User: How can a small helical binder cover a site that mixes exposed hydrophobic side chains, charged residues and loop backbone? The target is dihydrofolate reductase from Lactobacillaceae.

Target sequence: MGKIQFYGAISLDGYLATTDDRLDWLTGLAGIPVDAGHDVLGKMTTAIMGRVTYDTIAESASTLTLNPYNPTMHSYVLTQCPYQDTATITFTSEDLLGLARRLKQQSGNVWIIGGQAILTPLIADDLIDELYLQIAPVTLGQGKRLFGDLNRRHHFHLQSVHPLGPLAELVYEKEEN

Starting binder, 63 residues: MSELADRIKREASEKSNEARDEHPDLSSREFFKVVVKIFEEVFEELGGDEELRKFLQALLILI

Here is the predicted structure of the unmutated complex.
């Protein structure tokens, strides 16, 4: 049985994206180790993303490997639209929570690529096993928050804290009930 | 190795910001494609190796 994991960066004030799509708040940071994410991403054998996330990267897919540390990772794109599957991508209208539970039954970890629309219902149903959060040393002031509205508190246990150059990586594990 | 990665990121980020300034109306998809292309071009110009390529690809996906 694998773990359902989020792995990604946010600003010091909790935003995962800017309103103008600028990326330099993260890509411009000096000193990030070149092996950052290698081991964690290498254990991810499946991924889930929303259609908007897929559409953002789709025209770059010939030059951009989604998981360069496990290139055979199989991705699931949630959509009602008729897309043609590839060798490594399944387009599906399967229920998000059902899909996540099904993929967790397999060996290897499940990467929740995002964004907020995928992460929020997974947190709400206590399905995210681990959060790998890289905190950038910058405030964005506005943008897309990591989670949307939640109707109750969700508790996690701190598993580790360590620097990744200018980033602070926090690893939180969900609280078992 | 860290110094080359930082130089590629700085130069590509600067060029990406210039591109956003020049084309503020690009959609998120259109702009991301421009960013990926800029990163690839700067990487090839400065001569990174395969491990650095993987790192830069992963960085772009995390955004």

Expert: It has to bury the greasy surfaces while giving partners to the polar groups it covers. All structures and binding effects here are computed, not measured. Each variant is built on the best design so far and compared with it.

User: Should K54I count as a gain-of-binding variant?

Expert: No, it is predicted to be neutral. Isoleucine rests against the target's P68 and Y69 as lysine does, suggesting that the charge matters little. The starting design stays.

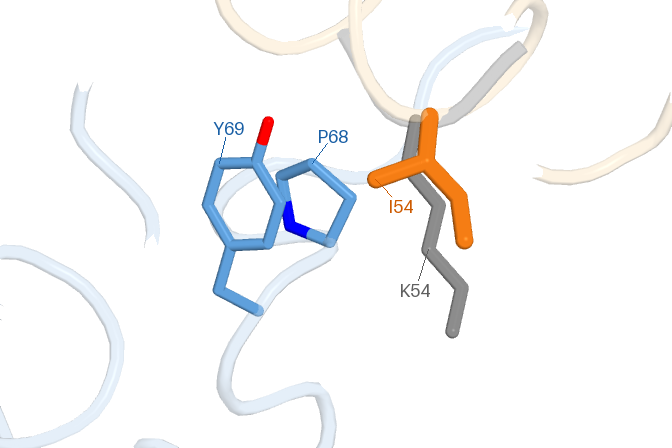
K54I beside the target's P68 and Y69, with the old side chain gray, the new one orange and target residues blue. Only one of the repeated predictions is pictured each time, with dashes for its possible hydrogen bonds; the description keeps to bonds found in a majority of the models.

User: Does I63T make a better binder?

Expert: No, a far poorer one is predicted. The binder's terminal isoleucine touches the target's L23 and L26, and with threonine no reliable complex emerges. A hydroxyl probably suits these leucines badly.

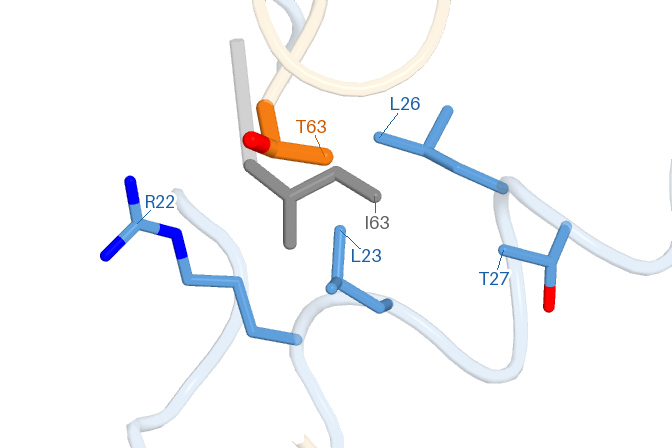
I63T with the target's R22, L23, L26 and T27.

User: Does N17D raise, lower or preserve binding?

Expert: It lowers predicted binding. In helix 1, asparagine hydrogen-bonds to the target's R22 and D24. Aspartate keeps its backbone bond to R22 and reaches the backbone of target L23, but loses the side-chain bonds and brings negative charge near D24. Repulsion is a likely cause.

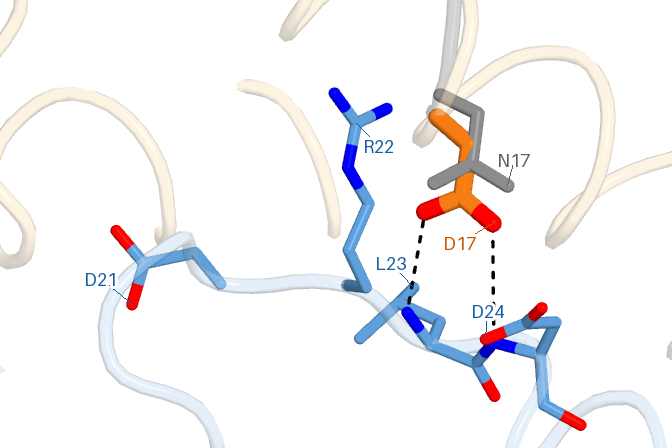
N17D with the target's D21, R22, L23 and D24.

User: Does A58T gain binding?

Expert: Yes, a gain is predicted, and the mutation is carried forward. In helix 3, alanine touches the target's P68, whereas threonine meets Y69. Binder I61 also picks up target I57, though some other contacts go. The larger side chain may fit the aromatic ring better.

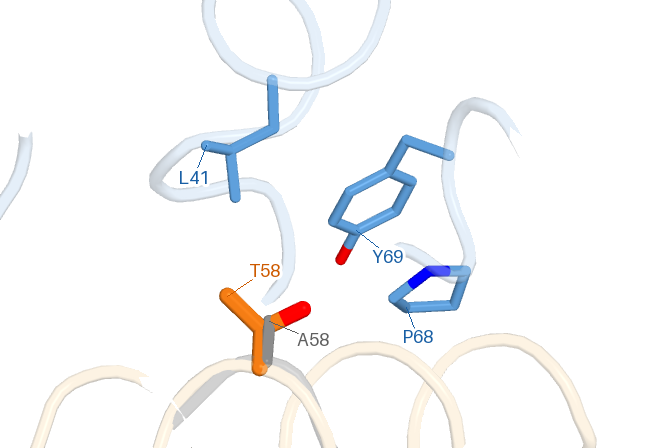
A58T with the target's L41, P68 and Y69.

User: Is Q57N better than the best design so far?

Expert: Yes, it is the better predicted binder and is kept alongside A58T. Glutamine hydrogen-bonds to the target's T65 and the backbone of T63. Asparagine bonds to the T65 backbone instead, stays against L64 and adds P68. Binder V36 also gains target T63 and L64, so the shorter amide may let this loop settle closer.

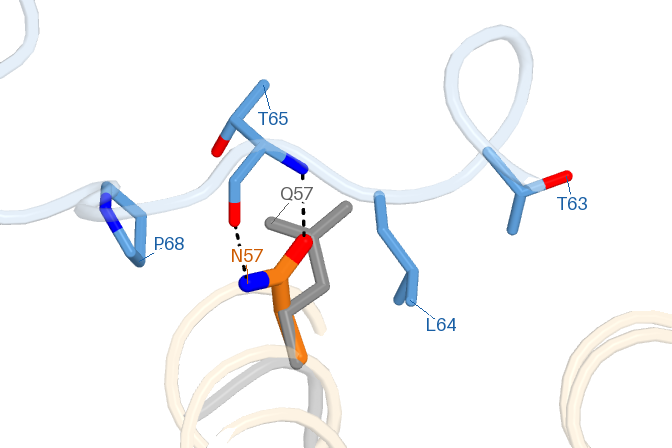
Q57N with the target's T63, L64, T65 and P68.

User: What does F55V do to binding?

Expert: It lowers it sharply in the predictions. The helix 3 phenylalanine spans the target's I32 and V34, while valine reaches only V34. It seems too small to cover this hydrophobic loop.

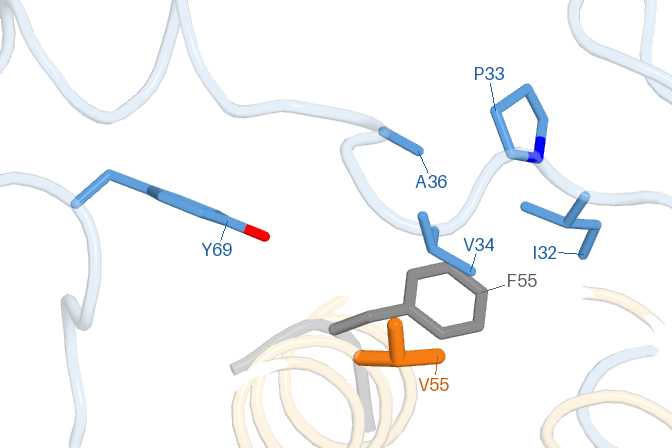
F55V with the target's I32, P33, V34, A36 and Y69.

User: Is I63V a gain-of-binding variant?

Expert: No, predicted binding is unchanged, so isoleucine stays. In this design it touches the target's L23, and valine touches both L23 and L26. Valine is about the size of threonine, which points to polarity as the trouble with I63T.

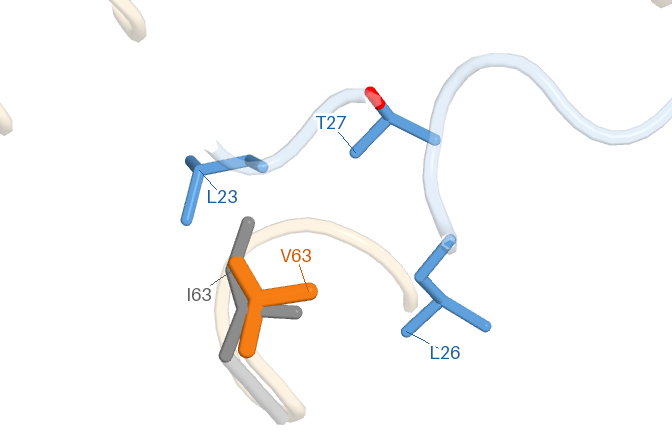
I63V with the target's L23, L26 and T27.

User: Would S28K be a better binder?

Expert: No, it is predicted to be much poorer. This helix 2 serine hydrogen-bonds to the target's D21. Lysine might seem a natural partner for aspartate, yet the variant has no dependable bound arrangement. Crowding is possible, but there are no new contacts to confirm it.

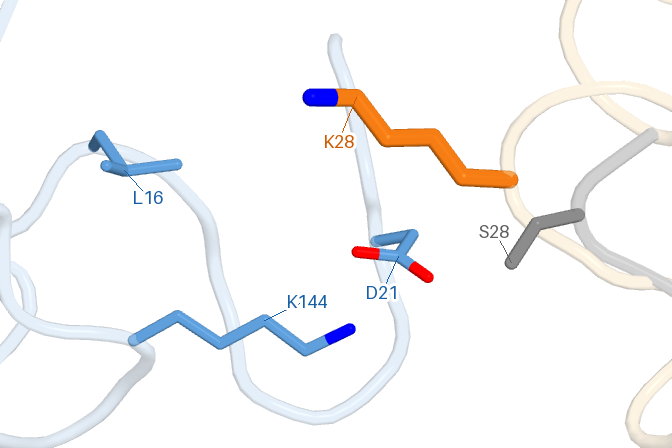
S28K with the target's L16, D21 and K144.

User: Does K9R raise, lower or preserve binding?

Expert: It preserves predicted binding, and lysine stays. Both side chains lie against the target's T27 and hydrogen-bond to the L29 backbone. Arginine also bonds to the T27 backbone, with no evident benefit.

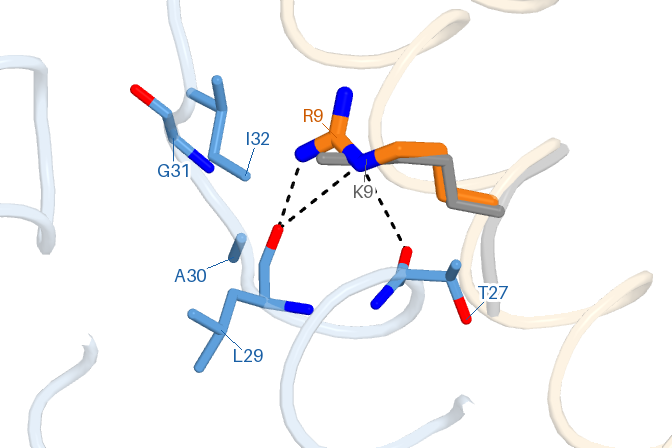
K9R with the target's T27, L29, A30, G31 and I32.

User: Should R29S be considered a gain?

Expert: No, it is predicted to lose binding. The helix 2 arginine forms salt bridges with the target's D55 and E59 and lies along T56. Serine keeps only T56. Those bridges and the longer reach apparently outweigh the like charge of target R51 nearby.

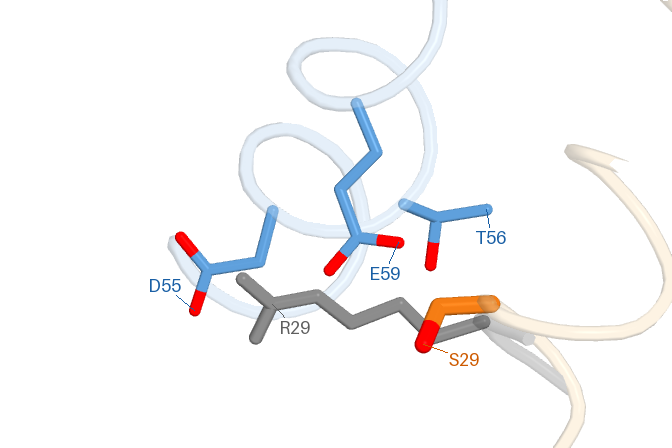
R29S with the target's D55, T56 and E59.

User: Is the S13T version a better binder?

Expert: No, they are predicted to be on par, so serine stays. Both touch the target's D24 and hydrogen-bond to T27. Threonine adds a bond to the T27 backbone, but either small hydroxyl residue seems sufficient.

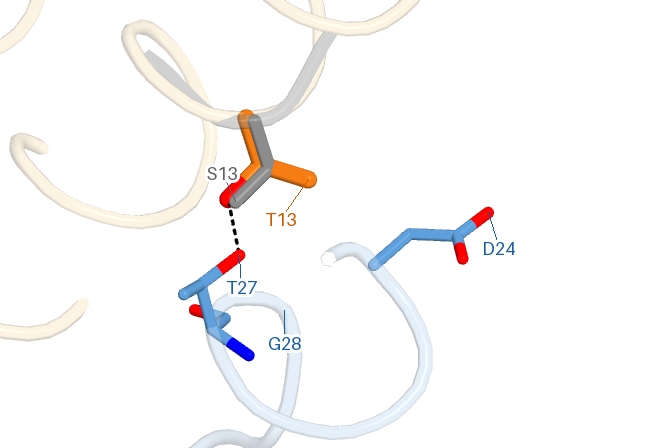
S13T with the target's D24, T27 and G28.

User: Which way does K54A move binding?

Expert: Neither way in the predictions, and it is not adopted. Even alanine touches the target's P68 and Y69. Together with K54I, this suggests that neither length nor charge is needed here.

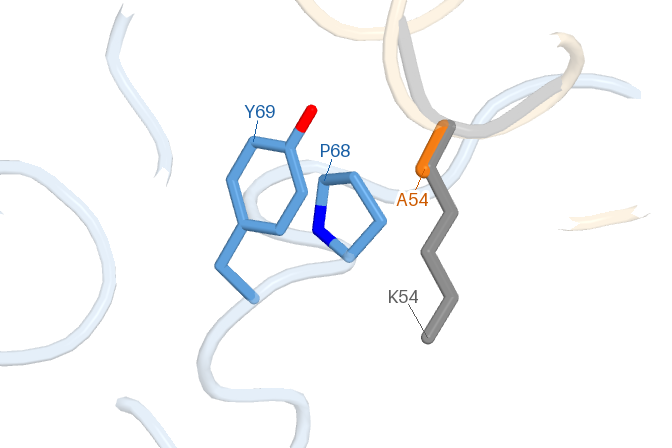
K54A with the target's P68 and Y69.

User: Does I61K gain binding?

Expert: No, a large loss is predicted. Near the end of helix 3, isoleucine nestles among the target's I57, L64, L66 and W111. With lysine, the complex cannot be modelled convincingly, probably because burying a charge in that hydrophobic pocket is costly.

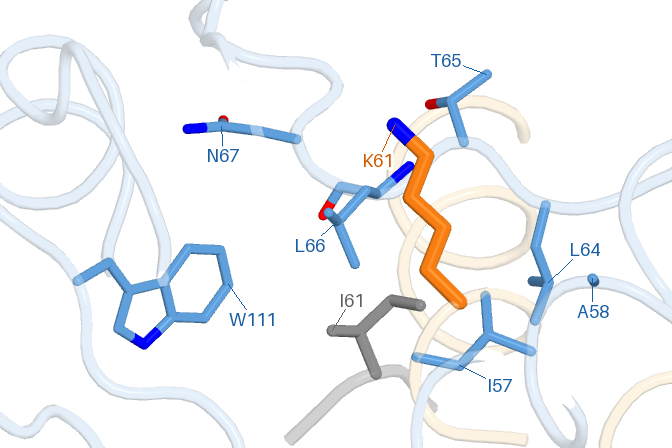
I61K laid onto the earlier design's pose, with the target's I57, A58, L64, T65, L66, N67 and W111.

User: Is D6G better than the best design so far?

Expert: No, its predicted binding is far poorer. Aspartate touches the target's A30 and hydrogen-bonds to the G31 backbone, while glycine makes no lasting contact. Glycine may also loosen helix 1, and this variant cannot separate the two effects.

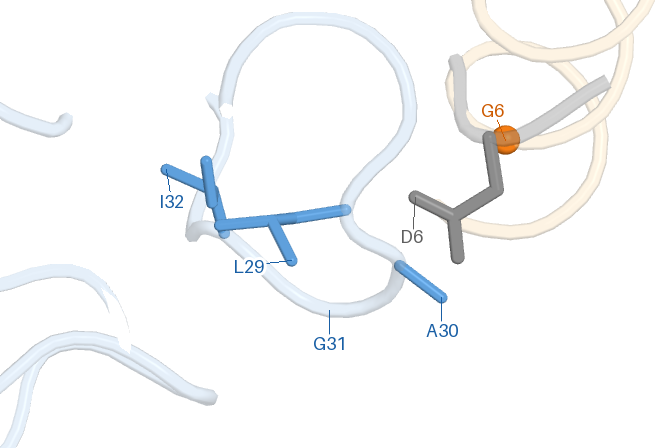
D6G with the target's L29, A30, G31 and I32.

User: Does E40T raise, lower or preserve binding?

Expert: It is predicted to preserve it, so glutamate stays. Glutamate reaches from helix 2 to hydrogen-bond with the target's T63, which threonine only grazes. That bond appears dispensable.

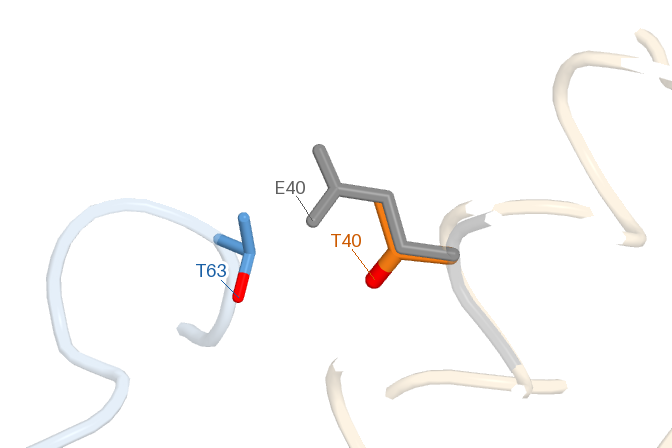
E40T with the target's T63.

User: Is A5S a gain-of-binding variant?

Expert: No, it is computed to be neutral and is not kept. Alanine and serine both just brush the target's V34, so this helix 1 position seems peripheral.

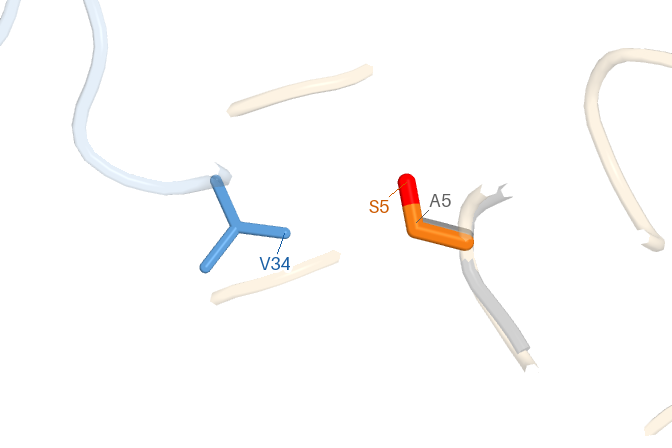
A5S with the target's V34.

User: Which design is best overall, and what does this target want?

Expert: The Q57N/A58T design is best, with a confidently modelled interface and better predicted binding than the start.

Final binder: MSELADRIKREASEKSNEARDEHPDLSSREFFKVVVKIFEEVFEELGGDEELRKFLNTLLILI

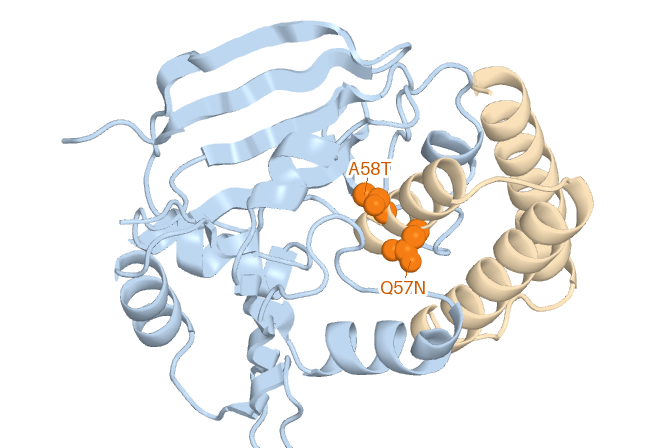
The whole final complex, with the target pale blue, the binder pale orange and the Q57N/A58T side chains as orange spheres.

The predictions favor hydrophobic anchors at the binder's C-terminal end: a large side chain like F55 across target I32 and V34, nonpolar I61 in the pocket by target W111, and isoleucine or valine at 63 against the target's leucines. Nearby, they favor binder N57 against the target's T65 backbone and binder T58 against its Y69.

Among the binder's polar residues, they favor D6 at the target's G31 backbone, neutral N17 beside its D24, small S28 at its D21, and positive R29 between its D55 and E59. Binder positions 5, 9, 13, 40 and 54 tolerate the substitutions tried, and extra hydrogen bonds alone bring no predicted gain.

Avoid polarity at binder positions 61 and 63, shrinking 55 or 29, glycine at 6, lysine at 28, and negative charge facing the target's D24.